# Side-chain chemistry at a helical face of a rubrerythrin domain

A protein surface that mixes greasy and charged side chains poses a twofold problem: a binder must cover the nonpolar patches closely without stranding the polar groups beside them. The surface here belongs to a rubrerythrin diiron-binding domain-containing protein from the TACK group of archaea, and the binder is a helical miniprotein of 63 residues. None of these binders has been made or assayed, so all structures and effects on binding are computed predictions.

Target sequence: MEAGLLPGYRYNRPVLLEMAVAAEESARAFYSALSRRFPGHAAFFNQLAGDEEQHAKTYRRLLSGGEAYASEEERKLADRYIQALETSGLVSSLRKGAERAGEVGDLKSAMQAAVQMEKDTVLLYHSIAMAAGNEDRREIYSIIDVELSHLAKIESLLKTV

Starting binder sequence: MSRLEKLRELQEKYLGFNSPQVKKALEIFVEEGNPEEVKILLESVIRYGIKTNPELKKAYESI

Backbone model:
Amino acid sequence: MEAGLLPGYRYNRPVLLEMAVAAEESARAFYSALSRRFPGHAAFFNQLAGDEEQHAKTYRRLLSGGEAYASEEERKLADRYIQALETSGLVSSLRKGAERAGEVGDLKSAMQAAVQMEKDTVLLYHSIAMAAGNEDRREIYSIIDVELSHLAKIESLLKTV
Amino acid sequence: MSRLEKLRELQEKYLGFNSPQVKKALEIFVEEGNPEEVKILLESVIRYGIKTNPELKKAYESI
């Protein structure tokens, strides 16, 4: 029996990475839709959409890699937390980027929706990194750093609107 | 105020993890009898956030 395939886990590595790919594709769709809705900020939103497309490519590349996980204790904690995030609706809400972009009424509310999406994304990816082996974890934290830079840029723009 | 409550306030104030879904997820954790695991999770998130937020670092060191 391989140590990384212990019974009782709800989320294996492919499932977690596919969850991240779906969130990134949705985030790309969110920012792409915002670029069309708010053409005075199209360059800004297109830059963010491009970053999310690159993150989706990174997560897809990791899917071709081998199975590796954190320690049993870290993986168990992450597994339960990710289950709570899924049950709470956070994971499903991160798949609704195009719908969310269509629902905002103005630029201020679009930026507020973006802030919330970026924060929820950081939390989800942190939980996936807690389950991940060292190589995956490094890649995921690099993506989180970019998401935090998005958050900072959006929060700065919110002060001006 | 308990350490868990203090940790929740820190992450909400400095990191802003306060969406309805996040609050629901933490309630599920507590309902399943995992309050110590919630504390461990929040400390992990806060320690990561300290890397880029010196005001959070100062506040965390004071609890």
């Amino acid at each position: 029996m391989e140590a990384g395939l212990l019974p009782g886990y709800r989320y294996n590595r492919p499932v977690l990475l596919e969850m991240a790919v779906a969130a990134e594709e949705s985030a790309r769709a969110f920012y792409s839709a915002l670029s069309r809705r708010f053409p005075g900020h199209a360059a800004f939103f297109n830059q963010l959409a491009g970053d999310e497309e690159q993150h989706a490519k990174t997560y897809r590349r990791l899917l071709s890699g081998g199975e590796a996980y954190a320690s049993e204790e870290e993986r168990k904690l992450a597994d339960r937390y990710i289950q709570a995030l899924e049950t709470s609706g956070l994971v499903s809400s991160l798949r609704k980027g195009a719908e969310r972009a269509g629902e905002v009424g103005d630029l201020k509310s679009a930026m507020q929706a973006a802030v919330q999406m970026e924060k929820d994304t950081v939390l989800l990816y942190h939980s996936i990194a807690m389950a991940a082996g060292n190589e995956d974890r490094r890649e995921i934290y690099s993506i989180i750093d970019v998401e935090l830079s998005h958050l900072a840029k959006i929060e700065s723009l919110l002060k001006t609107v | 105020m308990s350490r868990l409550e203090k940790l929740r306030e820190l992450q909400e104030k400095y990191l802003g993890f306060n969406s309805p879904q996040v609050k629901k997820a933490l309630e599920i954790f507590v309902e399943e009898g995992n309050p110590e695991e919630v504390k461990i999770l929040l400390e992990s998130v806060i320690r990561y956030g300290i890397k880029t937020n010196p005001e959070l670092k100062k506040a965390y060191e004071s609890i």

In the starting model, the binder's helix 2 lies along the target from Leu77 to Leu90. The loop before it touches target residues between Gln116 and Leu123, and helix 3 runs from target Leu77 past His126 to Leu148. Every substitution is in the binder. Each mutant is built from and compared with the reference, the best design up to that point, which is at first the starting binder.

## Exposed positions on helices 2 and 3

The mutant combining K24N in helix 2 with E37L in helix 3 is predicted to diminish binding. Asn24 rests against target Ser88 as the lysine does. Leu37 keeps the contact with target Leu77 and adds Met130, but it cannot form the glutamate's salt bridge with Arg80. Nearby, binder Ala25 and Ile40 slip away from target Ala84 and Leu77, respectively. The missing charge pair is a plausible cause, although the two substitutions cannot be separated.

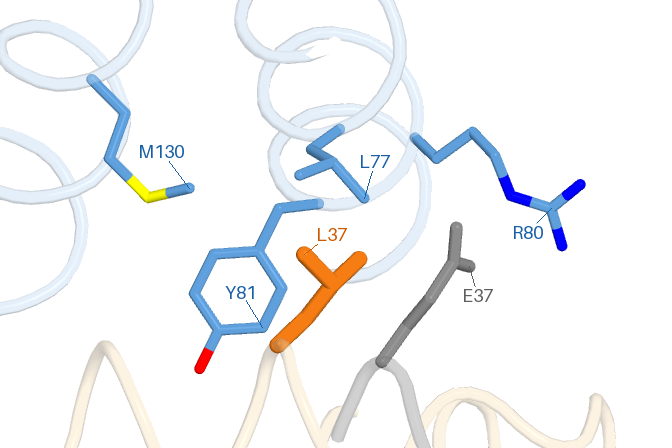
E37L beside target Leu77, Arg80, Tyr81 and Met130, with the old side chain in gray, the new one in orange and target residues in blue. Only one of the repeated predictions is pictured each time, with dashes for its possible hydrogen bonds; the discussion ignores those that don't recur across predictions.

Pairing K24T with S44D, in helix 3, also gives a predicted loss, and the complex can no longer be modelled reliably. In the reference, Lys24 touches target Ser88 and Ser44 hydrogen-bonds to target His126. Threonine is a poor helix former and aspartate brings a charge to the interface, so either could be responsible.

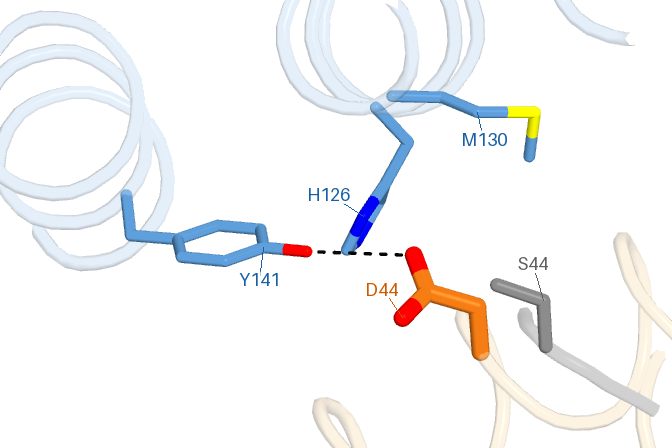
S44D with target His126, Met130 and Tyr141.

I28Q, in helix 2, is predicted to weaken binding and leaves the binder's placement uncertain. Ile28 lies against target Ala84 and Thr87, both of which offer methyl groups. A flexible, polar glutamine probably covers that surface less well than a compact hydrocarbon does.

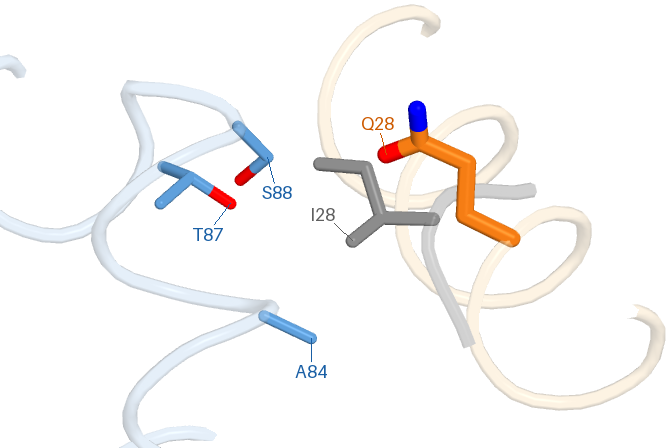
I28Q with target Ala84, Thr87 and Ser88.

## Helix 2 and the loop leading into it

A25L, in the middle of helix 2, is predicted to boost binding greatly, and this mutant becomes the reference. Ala25 touches target Ala84 and Leu85, and leucine keeps both while extending to Ser88. The neighbors adjust: binder Gln21 gives up its backbone hydrogen bond and packing with target Ser88 and meets Ser93, binder Phe29 gains Ala84, and binder Ile40 moves from Leu77 to Met130. The likely explanation is that leucine fills space that alanine leaves empty, burying more nonpolar surface while still favoring a helix.

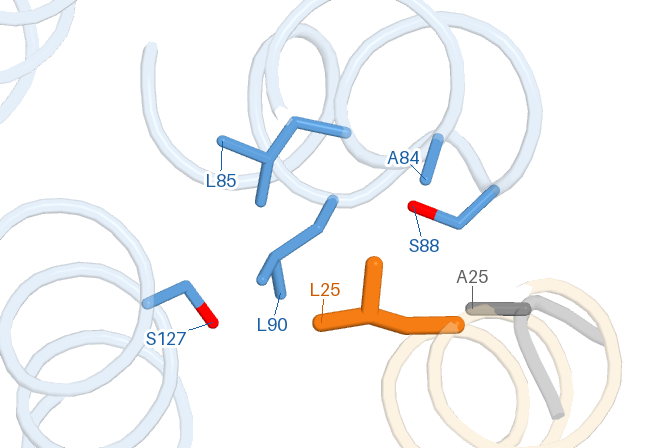
A25L with target Ala84, Leu85, Ser88, Leu90 and Ser127.

S19Y in the loop, together with Y48I in helix 3, brings a large predicted loss, with no dependable model of the complex. The substitutions remove the small serine that hydrogen-bonds to target Asp120 and the ring that lies against target His126, Tyr141 and Asp145. This mutant alone cannot show which matters more.

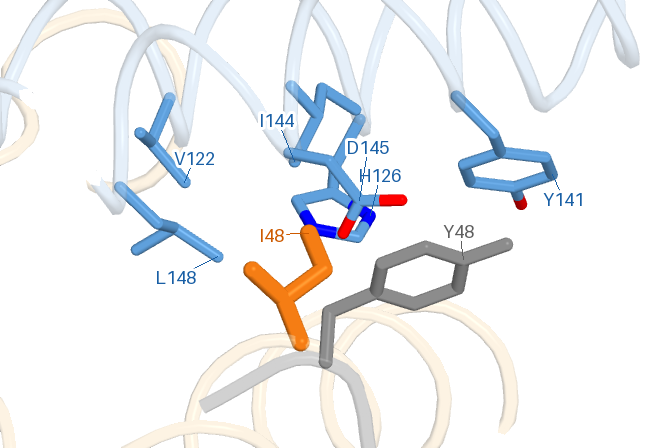
Y48I, laid onto the reference pose, with target Val122, His126, Tyr141, Ile144, Asp145 and Leu148.

F29W, in helix 2, is predicted to diminish binding sharply. Tryptophan touches the same target residues as phenylalanine, Tyr81 and Ala84. The differences appear in helix 3, where binder Ser44 loses a hydrogen bond to target Tyr141 and Val45 leaves target Leu123, although Tyr48 picks up Leu148. The larger ring may shift the way the binder sits, but the local contacts do not explain the loss.

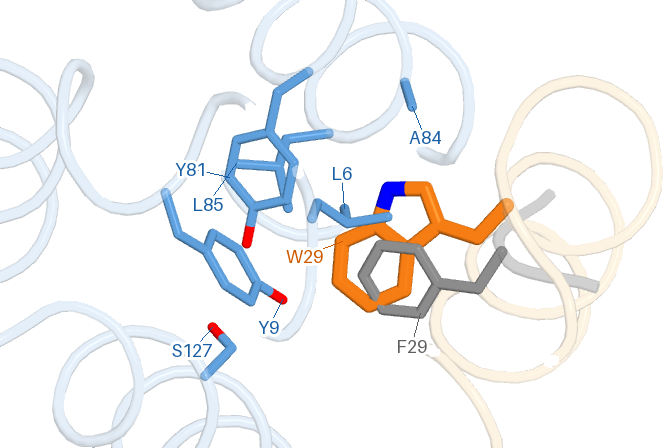
F29W with target Tyr81, Ala84, Leu85 and Ser127, along with target Leu6 and Tyr9.

A large predicted loss also follows from S19H, which leaves the binder without a well-defined position. Here the loop serine is replaced alone. Histidine can form hydrogen bonds, but its ring is probably too bulky to meet target Asp120 from where the short hydroxyl does. The result suggests that S19Y could account for the loss in the earlier double mutant.

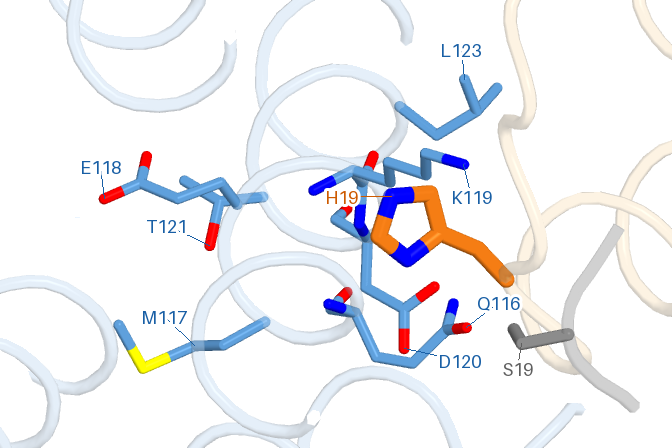
S19H, laid onto the reference pose, with the target segment from Gln116 to Thr121 and Leu123.

L15S, at the end of helix 1, is predicted to reduce binding severely. Leu15 hydrogen-bonds through its backbone to target Lys119, whereas Ser15 makes no persistent contact and the bond passes to binder Gly16. Binder Gln21 also loses target Gly89 and Ser93, and Ser44 loses its bond to target Tyr141. Since serine has the same backbone atoms, the leucine side chain may serve to hold this corner of the binder in shape.

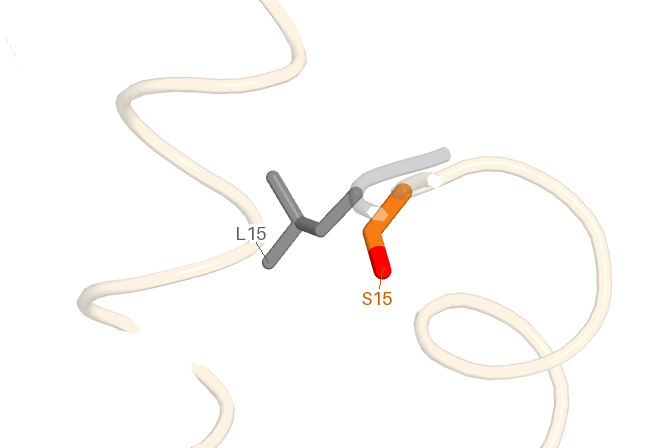
L15S, with no target residue near enough to be drawn.

The mutant carrying F17L in the loop and E37L in helix 3 shows a steep predicted loss and yields no trustworthy bound structure. Phe17 spreads across target Lys119, Val122 and Leu123, a patch that the smaller leucine may cover poorly. The salt bridge to target Arg80 is removed at the same time, so neither substitution can be singled out.

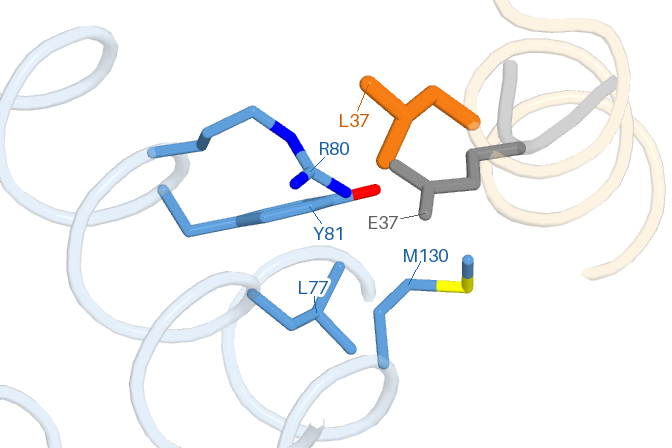
E37L, laid onto the reference pose, with target Leu77, Arg80, Tyr81 and Met130.

L25V is predicted to diminish binding greatly, and the model no longer settles on a clear placement. Leu25 spans target Ala84, Leu85 and Ser88. Valine is also nonpolar, but it is shorter and branches next to the backbone, which suits a helix less well. Together with the alanine result, this suggests that the position needs reach as well as hydrophobicity.

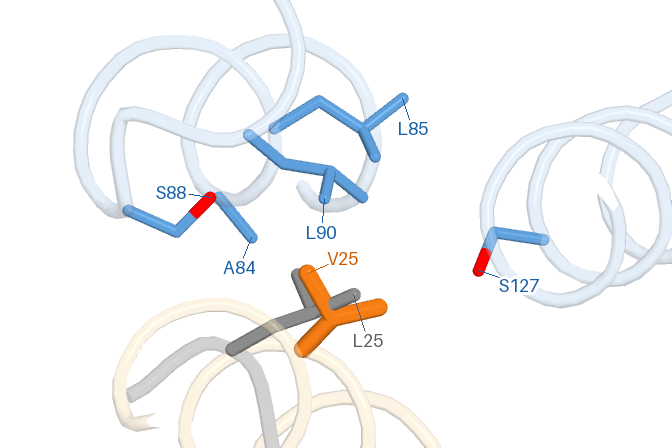
L25V with target Ala84, Leu85, Ser88, Leu90 and Ser127.

Combining F17I with L41R, in helix 3, produces a large predicted loss and an unreliable model. Isoleucine takes away the flat ring lying on target Lys119, Val122 and Leu123. Arginine puts a positive charge where Leu41 nestles against target His126 and Met130. Poorer coverage and a buried charge are both reasonable explanations.

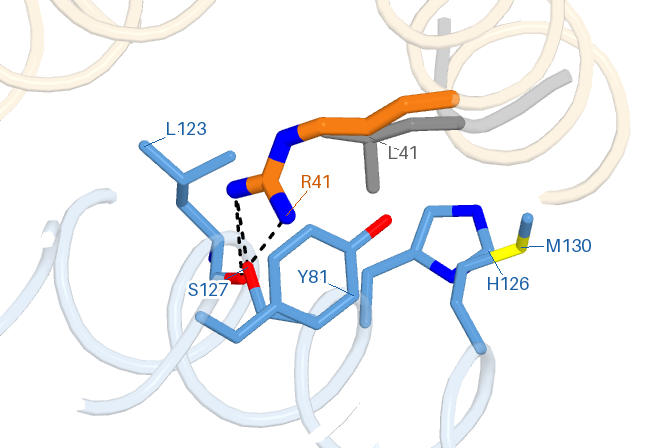
L41R with target Tyr81, Leu123, His126, Ser127 and Met130.

## The rim: both ends of helix 3 and the end of helix 1

K51Y, toward the far end of helix 3, is predicted to diminish binding. Lys51 forms a salt bridge with target Asp145, while Tyr51 finds no lasting partner, and binder Tyr48 loses its own contact with that aspartate. At this edge, a complementary charge appears to be worth more than added aromatic surface.

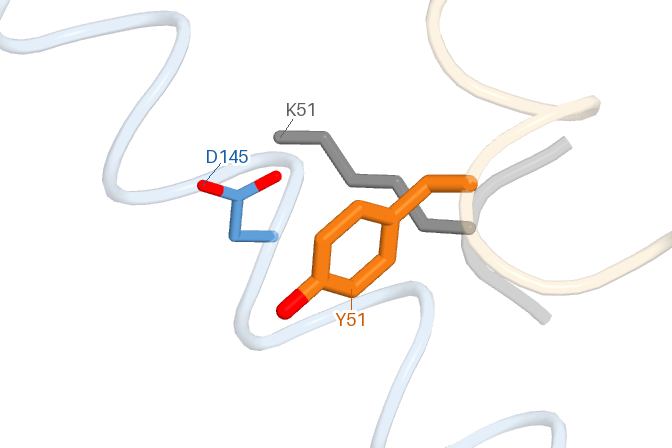
K51Y with target Asp145.

N34D, in the loop before helix 3, combined with E37K gives a heavy predicted loss. Asn34 only grazes target Arg80, and Asp34 makes no stable contact despite its negative charge. Lys37 touches target Leu77 but replaces the salt bridge to Arg80 with a like charge. That reversal is the likelier cause, although it is not isolated here.

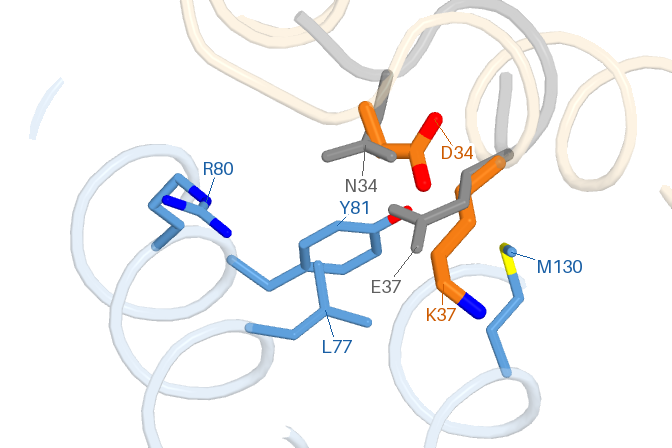
E37K and N34D with target Leu77, Arg80, Tyr81 and Met130.

The mutant with L15F and S19G is predicted to bind far more weakly. Phe15 loses the backbone bond to target Lys119 and merely brushes that residue, Gln116, Leu148 and Leu151. Gly19 has no hydroxyl to offer target Asp120 and probably loosens the loop. Binder Phe17 and Val45 also lose target Val122 and Leu123, respectively, and new packing by binder Gln21, Leu25 and Thr52 does not appear to compensate.

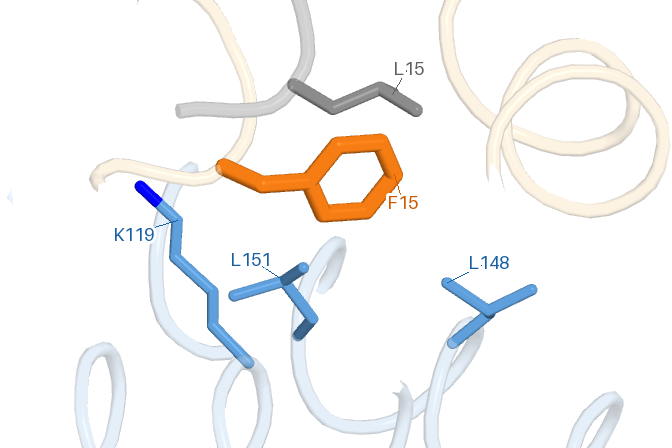
L15F with target Lys119, Leu148 and Leu151.

E37D leaves predicted binding about unchanged, and the reference keeps Glu37. The shorter aspartate still forms the salt bridge to target Arg80, although binder Ile40 loses target Met130 and Ser44 loses its bond to Tyr141. Set beside the leucine and lysine mutants, this suggests that charge matters more than length at position 37.

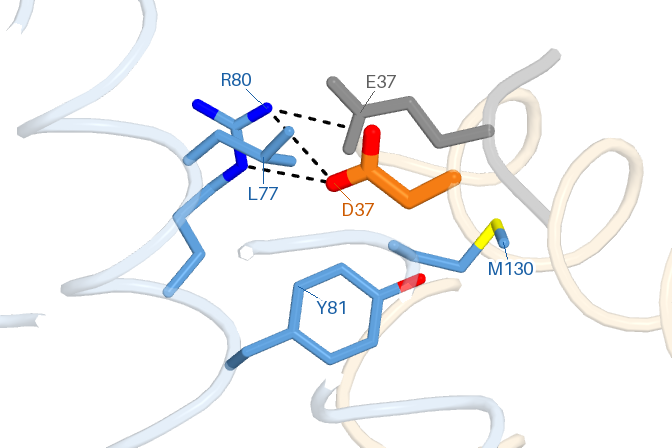
E37D with target Leu77, Arg80, Tyr81 and Met130.

L15Y is predicted to diminish binding markedly. Tyr15 keeps the backbone bond to target Lys119 and adds packing against Leu148 and Leu151, while binder Leu25 gains target Leu123. Only the bond from binder Ser44 to target Tyr141 disappears, and E37D loses that too without a predicted penalty. The contacts therefore do not explain the result. As with serine and phenylalanine, the cause may lie in how position 15 fits within the binder itself.

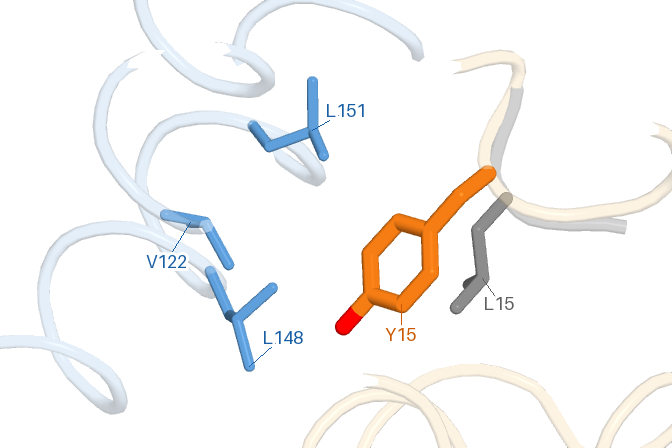
L15Y with target Val122, Leu148 and Leu151.

## The middle of helix 3, facing target His126

L41M together with S44N gives a predicted gain, and this mutant becomes the reference. Met41 keeps leucine's contacts with target His126 and Met130 and adds Ser127. Asn44 retains serine's hydrogen bond to target Tyr141 but not the one to His126. Binder Phe29 now also reaches target Ser127, while Val45 leaves Leu123. Flexible methionine may follow this surface more closely, or the longer asparagine may meet the tyrosine at a better angle, but neither substitution can be credited alone.

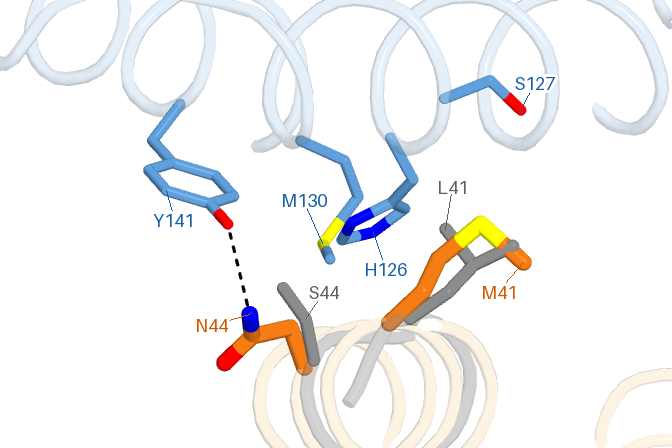
L41M and S44N with target His126, Ser127, Met130 and Tyr141.

Y48S makes little difference to predicted binding, and the reference keeps Tyr48. The tyrosine lies against target His126, Tyr141, Ile144 and Asp145, and serine exchanges all that packing for a hydrogen bond to His126. The new bond may offset the lost surface, or the ring may contribute less than its size implies. This tolerance again points to S19Y in the S19Y and Y48I mutant, although isoleucine is never examined alone.

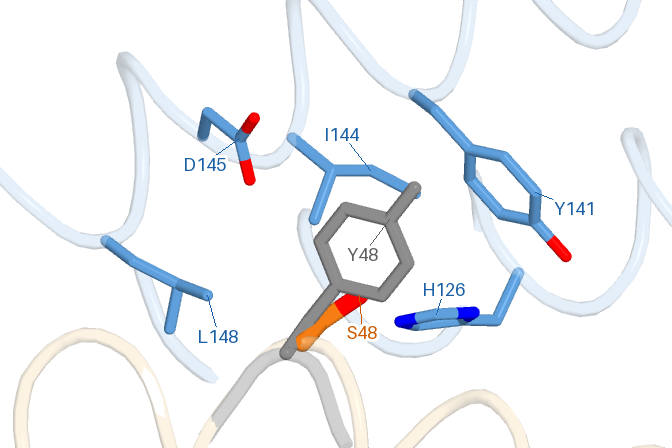
Y48S with target His126, Tyr141, Ile144, Asp145 and Leu148.

## What the target asks of a binder

The best design carries A25L, L41M and S44N. Its interface is modelled with confidence, and it is predicted to bind far better than the starting binder.

Final binder sequence: MSRLEKLRELQEKYLGFNSPQVKKLLEIFVEEGNPEEVKIMLENVIRYGIKTNPELKKAYESI

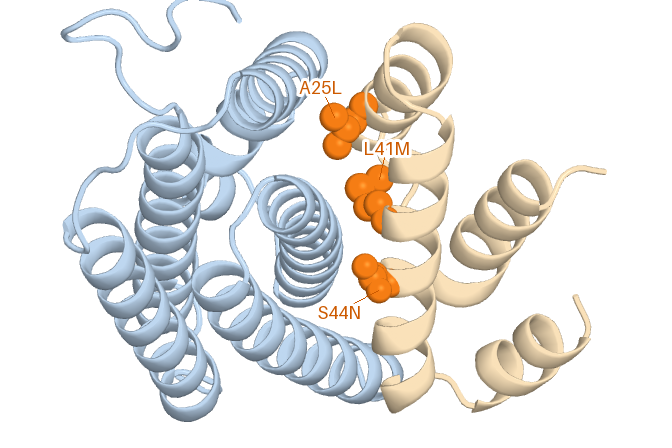
The final complex, with the target in pale blue, the binder in pale orange and the side chains that differ from the start as orange spheres.

The predictions favor a nonpolar center fitted closely in size. On binder helix 2, this means leucine at 25 against target Ala84, Leu85 and Ser88, isoleucine at 28 against Ala84 and Thr87, and phenylalanine at 29 against Tyr81. On helix 3, they favor methionine at 41 against target His126, Ser127 and Met130, paired with a neutral asparagine at 44 that bonds to Tyr141. Position 48 accepts either tyrosine or serine.

Around this center, the predictions favor a small hydroxyl at binder position 19 for target Asp120, an acid at 37 for Arg80 and a lysine at 51 for Asp145. Binder Leu15 is best retained, as is Phe17 over target Lys119, Val122 and Leu123, though the evidence for Phe17 comes only from double mutants.

The changes to avoid, by these predictions, are a shorter side chain at binder position 25, a polar glutamine at 28, larger rings at 19 or 29, and removal of either salt bridge. New charges at 41 or 44 are suspect as well, though neither is examined alone. Added bulk is favored where it appears to fill a gap, as at position 25, and extra contacts alone do not assure a predicted gain.